Reading a nanobody's interface with bacterial ribosomal protein S9, one mutation at a time

The target is 30S ribosomal protein S9 from Bacteria; the sequence may be one domain of it: MAIQQNYGTGRRKTSAARVFLRKGSGAIEVNGKTLEQFFGRETSRMIVRQPLELTQSADKFDIKVTVAGGGITGQAGAIRLGIARALIEYDETLKQPLRKAGFVTRDAREVERLNLVS

The binder is a nanobody of 122 residues, numbered, like the target, sequentially along the chain shown: QVQLQESGGGLVQAGGSLRLSCAVSGSGFRILGMDWYRQAPGKQRELVASLDSDGGTNYADSVKGRFTITRDNAKNTVYLQMNSLKPEDTAVYYCHAVVRFRSEGRLADQYWGQGTQVTVSS

Modelled complex:
Amino acid sequence: MAIQQNYGTGRRKTSAARVFLRKGSGAIEVNGKTLEQFFGRETSRMIVRQPLELTQSADKFDIKVTVAGGGITGQAGAIRLGIARALIEYDETLKQPLRKAGFVTRDAREVERLNLVS
Amino acid sequence: QVQLQESGGGLVQAGGSLRLSCAVSGSGFRILGMDWYRQAPGKQRELVASLDSDGGTNYADSVKGRFTITRDNAKNTVYLQMNSLKPEDTAVYYCHAVVRFRSEGRLADQYWGQGTQVTVSS
């Protein structure tokens, strides 16, 4: 059976990220690497952690991220948005603080384009 | 259950083209995203192309301009059109889906296909 997790996506410039949250101890993996291995710059790592720190969730989830396209700044921003959206899927009460801090925008589309299998 | 069935792999000469297909079957879920990954011998699996639920696409830099991910909603099938193939593209290609079952609220699950071999000879 599939592993249950909360899911969020984010896009920034030409970067796109898919983010999966599971209950855990705070590990963050990006494209199979640790956060420190993937982002050498502290500012990029800080951007990624911002939604977790805001919601006091830094040690509550293990997070897996797949990111593609763009440069380092775009990738860090895409991941931040994806984490924020996944946190909202986990707990809708987090939506207001995450939006107020500027870590999430409204959903890009209201109409799903991928098929539904019913 | 969700099943992903890949097809269209094979042996092709450099400069050639292939079209991979991934048929999605099952019931009771929404598809949130579809992706193609590849894994060459001795390397980590890497994302090649992604398709969001809103139709947005993204590509690894190594394949931009040569590969195109598309979808046929009527057939519940995602394609990867691979043009101008290079020996470096030799890998097992995997279809990947993120789904949400109606019975699981806001949780999401991932499913993988079995993989299809693409071999590009020089």
């Amino acid at each position: 059976m599939a592993i249950q997790q909360n899911y969020g996506t984010g896009r920034r410039k030409t970067s796109a990220a898919r983010v999966f949250l599971r209950k855990g101890s705070g590990a963050i993996e990006v494209n199979g690497k640790t956060l420190e291995q993937f982002f050498g710059r502290e500012t990029s790592r800080m951007i990624v952690r911002q939604p977790l720190e805001l919601t006091q969730s830094a040690d509550k989830f293990d997070i897996k991220v797949t990111v593609a396209g763009g440069g380092i700044t775009g990738q860090a921003g895409a991941i931040r948005l994806g984490i924020a959206r996944a946190l909202i899927e986990y707990d809708e009460t987090l939506k207001q603080p995450l939006r107020k801090a500027g870590f999430v925008t409204r959903d890009a589309r209201e109409v799903e384009r991928l098929n539904l299998v019913s | 259950q969700v099943q992903l069935q890949e097809s269209g792999g094979g042996l092709v000469q450099a400069g050639g083209s292939l079209r991979l297909s991934c048929a999605v079957s099952g019931s009771g879920f929404r598809i949130l995203g579809m992706d193609w990954y590849r894994q060459a011998p001795g390397k980590q699996r890497e994302l090649v192309a992604s398709l969001d639920s809103d139709g947005g696409t993204n590509y690894a830099d190594s394949v931009k301009g040569r590969f195109t991910i598309t979808r046929d909603n009527a057939k519940n099938t995602v394609y990867l059109q691979m043009n101008s193939l290079k020996p470096e593209d030799t890998a097992v290609y995997y279809c990947h889906a993120v789904v949400r079952f109606r019975s699981e609220g806001r949780l999401a699950d991932q499913y993988w296909g079995q993989g299809t071999q693409v071999t590009v000879s020089s």

Both the structures and the shifts in binding described here are a computational model's forecasts, not laboratory observations.

Does V98L make the binder–target association less stable? Yes, the model predicts a far less stable association, so the working design remains the starting sequence. V98 sits in the binder's CDR3, where it rests against Y7 and F20 of the target. Leucine is just as greasy as valine but slightly larger, and with it the model cannot settle on a trustworthy complex, which leaves no new contacts to read. A likely reason is that the space beside Y7 and F20 has little room for a bigger side chain.

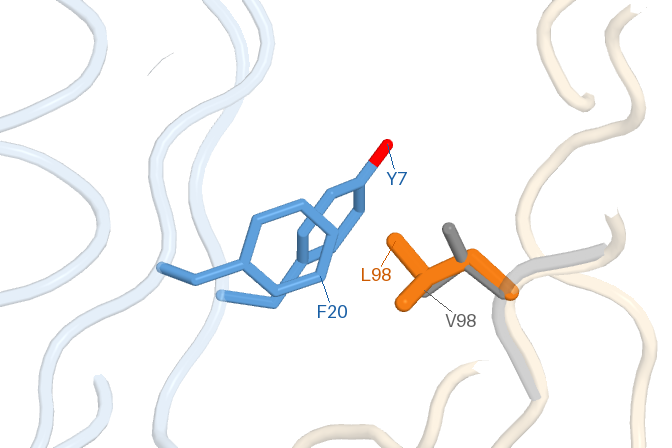
Close-up of V98L laid onto the earlier design's pose, with the old side chain in gray, the new one in orange and target residues Y7 and F20 in blue. Each close-up shows one of several predicted models, with close polar atoms joined by dashes; the text goes by what most predictions agree on, which may be fewer bonds.

True or false: with R30H, the binder no longer binds the target as well as the working design. False; it is predicted to bind about as well, and the working design stays unchanged. R30 lies in CDR1 and forms a salt bridge with the target's E112. Histidine, which carries much less positive charge at neutral pH, gives up that bridge and leans on L116 instead. The binder's I31 also loses its contact with L114, and Y37 its hydrogen bond to T66. With so much lost and so little changed, the salt bridge at position 30 probably contributes only modestly, and the new contact with L116 may make up part of the difference.

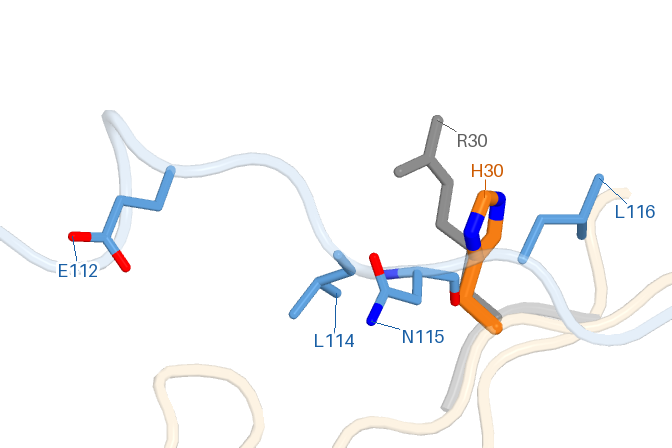
Close-up of R30H, with target residues E112, L114, N115 and L116.

In what direction, if any, would V98Y move binding to the target? Sharply downward, by the model's estimate, and the mutation is not kept. This is the CDR3 valine again, the one that meets Y7 and F20. One might hope that a tyrosine would stack well beside two aromatic residues, yet the model finds no reliable placement for the complex. Tyrosine is much larger than valine and brings a polar hydroxyl, so the same inference holds as for leucine: this spot seems short of room.

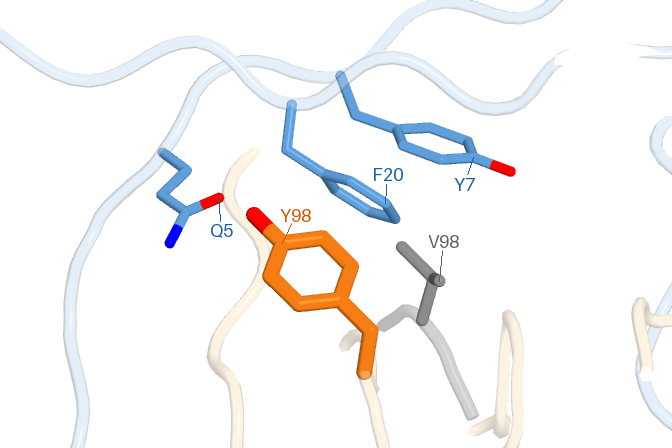
Close-up of V98Y, with target residues Q5, Y7 and F20.

How would you tag the I31Y variant: better, worse or tie? Worse, and by a wide margin in the prediction, so the working design keeps its isoleucine. I31 is a CDR1 residue whose aliphatic side chain sits against L114 of the target, one greasy surface on another. Tyrosine is bulkier and partly polar, and the modelled complex loses its definition altogether. Presumably the mismatch in size and polarity beside L114 is to blame, though without a dependable pose the contacts cannot confirm it.

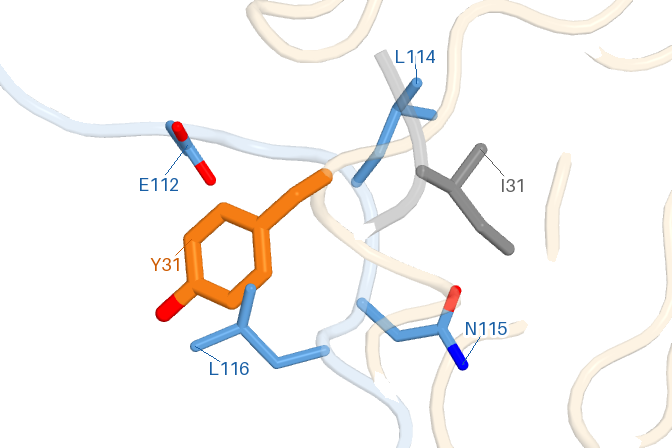
Close-up of I31Y laid onto the earlier design's pose, with target residues E112, L114, N115 and L116.

Does F29Y sacrifice binding strength? No, predicted strength is preserved, but with no gain the working design stays as it is. F29, also in CDR1, joins its backbone to that of the target's V117 by a hydrogen bond. In the variant, Y29 holds no lasting contact with the target, and the binder's S53 loses a backbone hydrogen bond with R113. The contacts alone would suggest a loss, so they do not explain the tie. Tyrosine does keep phenylalanine's aromatic ring, which may be why the change is tolerated.

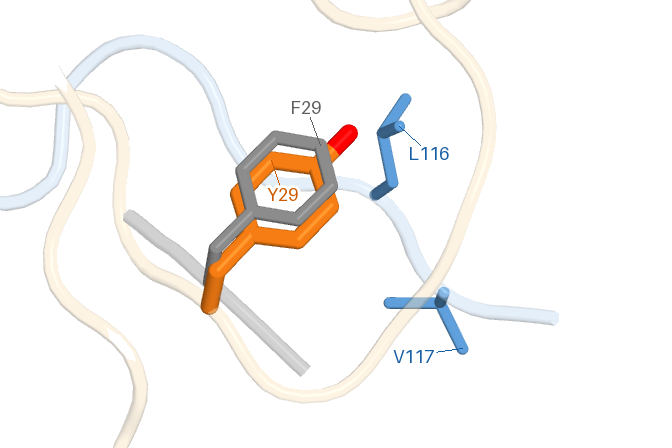
Close-up of F29Y, with target residues L116 and V117.

Does the E104Q variant bind the target less well than the working design? No, it is predicted to bind better, and Q104 is carried forward. E104 belongs to CDR3 and has only glancing contact with M1 and Q4 of the target. Glutamine is nearly the same size but has no charge, and its contact, now with A2, is just as slight. Elsewhere, Y37 no longer rests on T66. No new contact accounts for the gain. One cautious inference is that a negative charge with no positive partner in the model is better replaced by a neutral polar group.

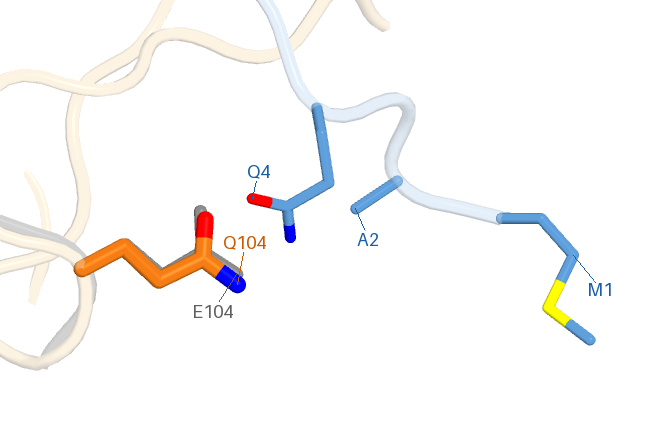
Close-up of E104Q, with target residues M1, A2 and Q4.

Does N58Q make the association less stable? Yes, the model expects a less stable one, and N58 stays in the working design, which now includes Q104. N58 is in CDR2; its side chain hydrogen-bonds to the backbone of the target's T14 and also touches A16 and A68. The longer glutamine keeps the hydrogen bond and A16 but loses A68. Further off, R30 loses E112 and L47 loses T66. The extra length probably suits the small, nonpolar A68 poorly, and saving the hydrogen bond is not enough to compensate.

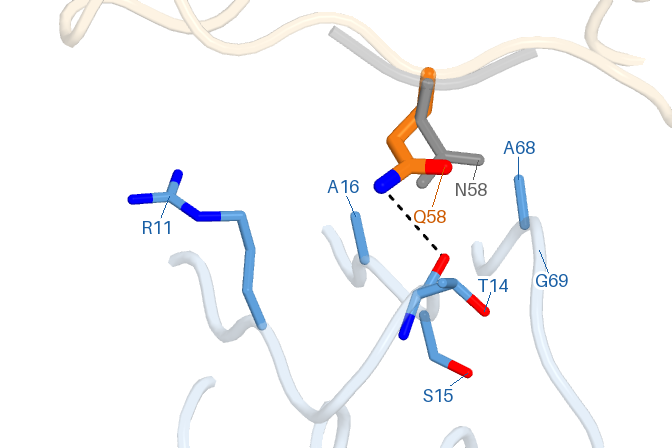
Close-up of N58Q, with target residues R11, T14, S15, A16, A68 and G69.

True or false: with F29L, the binder no longer binds as well as the working design. True, it is predicted to bind less well, and F29 is retained. In the current model this CDR1 phenylalanine lies against V117. Leucine loses that contact, and backbone hydrogen bonds from the binder's S53 and A108 to the target disappear too. Tyrosine also lost its steady contact here, yet it tied. What separates the two is the aromatic ring, which tyrosine keeps and leucine lacks, so the ring may well matter at this position.

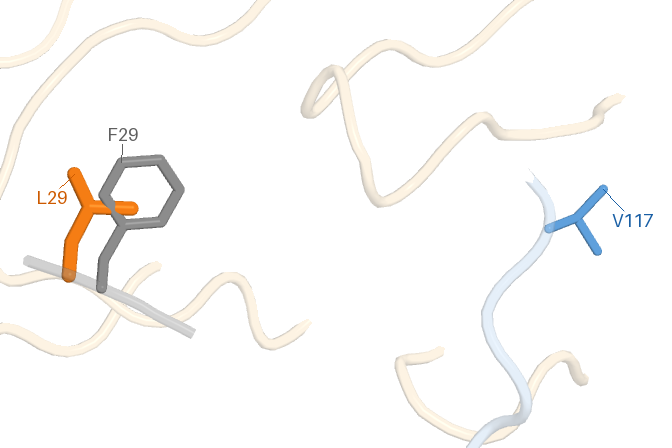
Close-up of F29L, with target residue V117.

In what direction, if any, would D35W move binding? Steeply downward, according to the prediction, and the mutation is dropped. D35, in CDR1, pairs its negative charge with the positive charge of R18 on the target. Tryptophan is large and uncharged, so it cannot form that salt bridge, and the model no longer produces a complex it can stand behind. Losing the charge pair is the simplest explanation, though the added bulk could contribute as well.

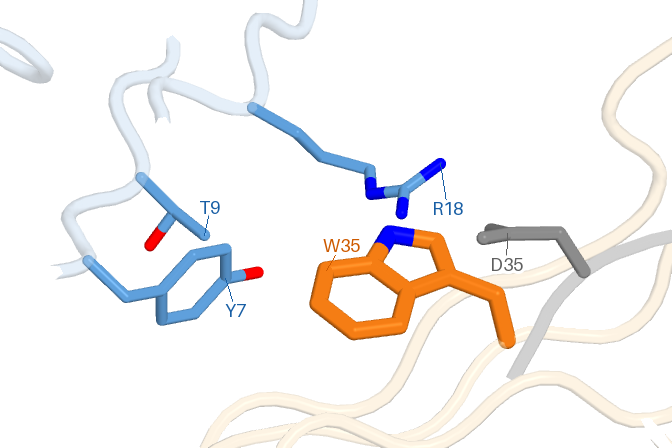
Close-up of D35W, with target residues Y7, T9 and R18.

Better, worse or tie: which tag fits R100Y? Worse, again with a large predicted drop, and R100 remains. Here the charges are reversed: R100, in CDR3, is the positive partner and the target's E89 the negative one. Tyrosine has no positive charge to offer E89, and the computed pose becomes unreliable. The lost charge pairing is the likely cause.

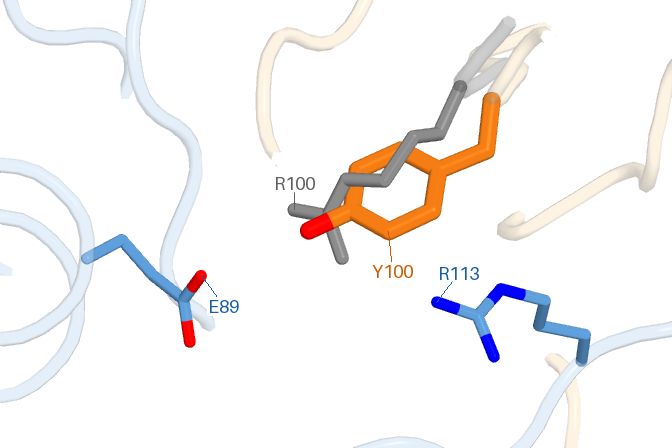
Close-up of R100Y, with target residues E89 and R113.

Does R106W sacrifice binding strength? Yes, a great deal of it in the model's view, so the working design does not change. R106 is another CDR3 arginine; it rests against E89 and forms a salt bridge with E92. Tryptophan offers a broad aromatic surface but no charge, and the model fails to place the complex with any assurance. An acidic patch such as E89 and E92 plausibly calls for a positive side chain, and surface area alone does not replace it.

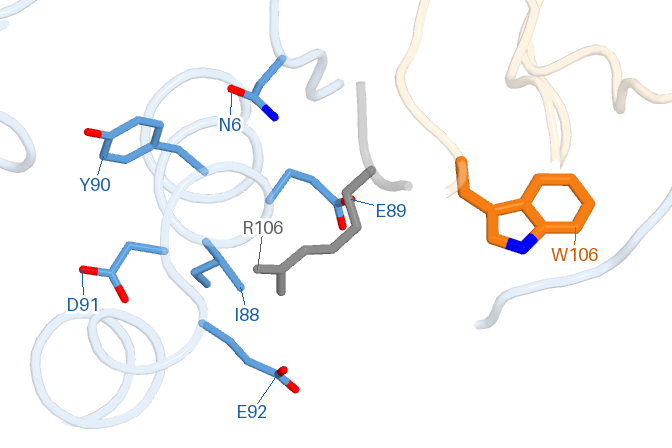
Close-up of R106W laid onto the earlier design's pose, with target residues N6, I88, E89, Y90, D91 and E92.

Does the G26S variant bind the target less well than the working design? Yes, less well by prediction, and G26 stays. This CDR1 glycine only grazes V117, and serine loses even that. The larger losses lie nearby in the same loop: F29 comes away from V117, and R30 from E112. Glycine has no side chain, so even serine's small one may be enough to disturb the loop.

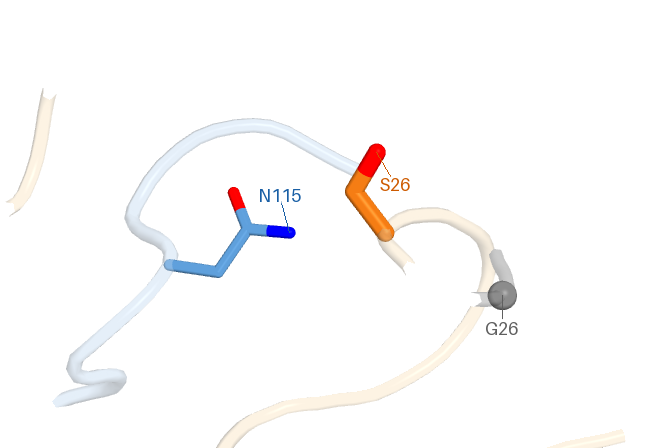
Close-up of G26S, with the old binder laid onto the new pose and target residue N115.

Does N58A make the association less stable? No, it is predicted to become more stable, and A58 joins Q104 in the working design. The CDR2 asparagine gives up its hydrogen bond to the backbone of T14 and its contact with A16, while alanine keeps A68. Around it, L47 shifts from T66 to A68, Y59 gains a backbone hydrogen bond with G69, and M34 gains one to R18, although F29 loses V117. Set this beside glutamine, which kept the hydrogen bond, lost A68 and did worse. A small, nonpolar side chain next to A68 seems to be worth more here than the polar link to T14.

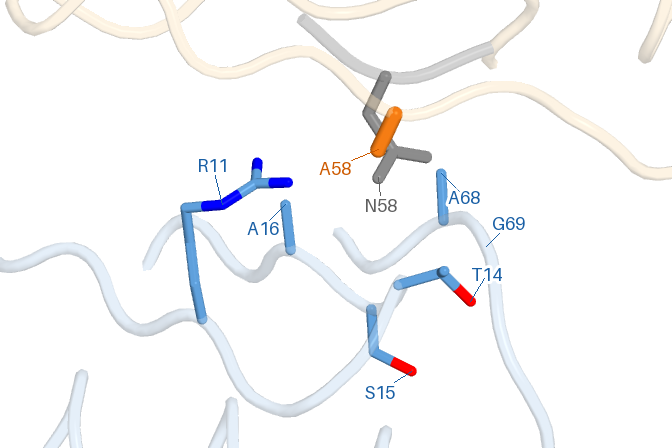
Close-up of N58A, with target residues R11, T14, S15, A16, A68 and G69.

True or false: with D109G, the binder no longer binds as well as the working design. False; it is predicted to bind better, and G109 is carried forward with A58 and Q104. D109, in CDR3, has only light contact with I3 and Q5, and glycine's contact with I3 and Q4 is no stronger. The visible gains are in CDR1, where G28 and F29 meet V117 and R30 meets L116. Against them, M34 and A108 lose backbone hydrogen bonds, to R18 and Q5. As with E104, the mutation removes a negative charge that has no positive partner in the model, which may be part of the benefit.

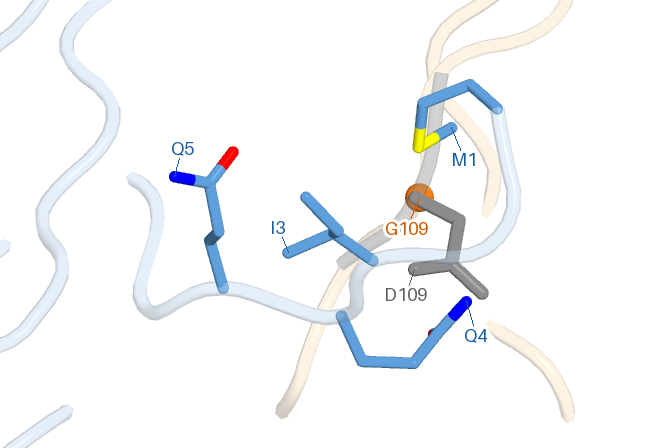
Close-up of D109G, with target residues M1, I3, Q4 and Q5.

In what direction, if any, would A108G move binding? Far downward, the model predicts, and A108 stays. It is the immediate neighbor of G109 in CDR3, with a backbone hydrogen bond to Q5 and a methyl group against Y7. Glycine's backbone bonds with I3 instead, and the contact with Y7 is gone. R100 regains its salt bridge with E89, but D52 loses one with R18. Since glycine has no side chain to set against Y7, that missing contact probably accounts for some of the drop.

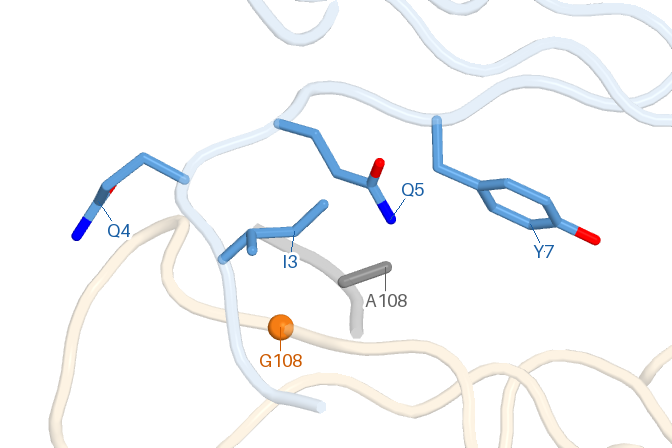
Close-up of A108G, with target residues I3, Q4, Q5 and Y7.

Which tag suits the V98I variant: better, worse or tie? Worse, in the model's estimate, though not as severely as leucine or tyrosine at the same position, and V98 is kept. Isoleucine still touches Y7 and F20, adds R18, and R100 regains its salt bridge with E89. Yet G28 loses V117, R30 loses L116 and S50 loses its hydrogen bond to R18. All three replacements are larger than valine and all three are predicted to do worse, which fits a site with little room to spare.

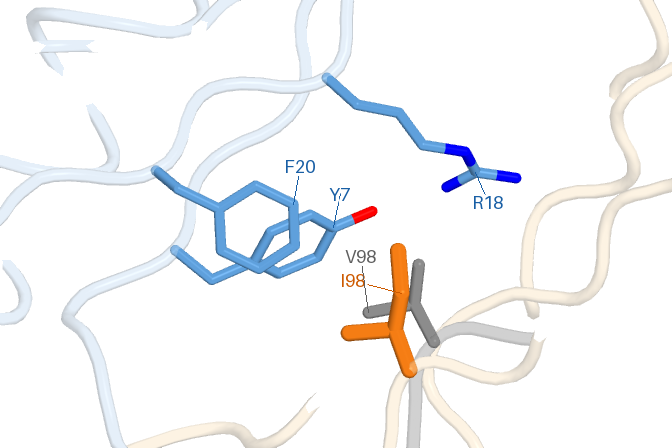
Close-up of V98I, with target residues Y7, R18 and F20.

The best design overall therefore carries E104Q + N58A + D109G, and it is predicted to bind far better than the starting sequence: QVQLQESGGGLVQAGGSLRLSCAVSGSGFRILGMDWYRQAPGKQRELVASLDSDGGTAYADSVKGRFTITRDNAKNTVYLQMNSLKPEDTAVYYCHAVVRFRSQGRLAGQYWGQGTQVTVSS

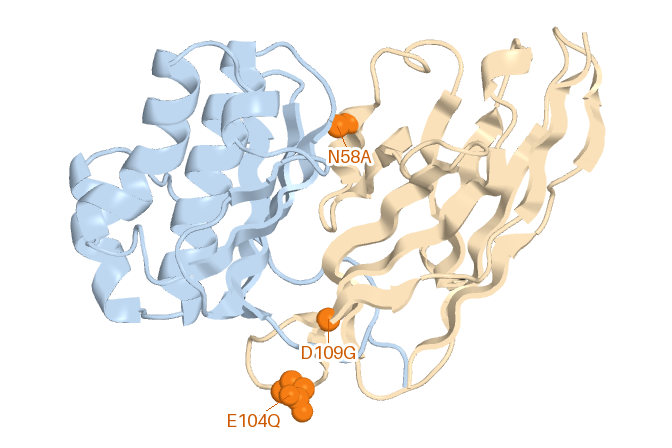
The whole final complex, with the target in pale blue, the binder in pale orange and the side chains that differ from the start as orange spheres.

So what does this target want from a binder? The predictions favor a snug, nonpolar contact at Y7 and F20, with valine at 98 and alanine at 108; larger residues at 98, or glycine at 108, do worse. They favor isoleucine at 31 against L114, and an aromatic residue at 29 near V117. They favor charge matched to charge: D35 facing R18, and arginines at 100 and 106 facing the acidic residues E89, E92 and E112. Each of these was tested only by swapping in a large aromatic residue, so lost charge and added bulk cannot be fully separated. Position 30 appears more forgiving, and 26 seems best left as glycine.

At 58, a small nonpolar residue beside A68 is favored over a longer polar one. At 104 and 109, losing a negative charge helps, though the contacts explain this only in part. What to avoid, then, is extra bulk at 98, bulky aromatics in place of the charged residues, and acidic side chains that have no basic partner on the target.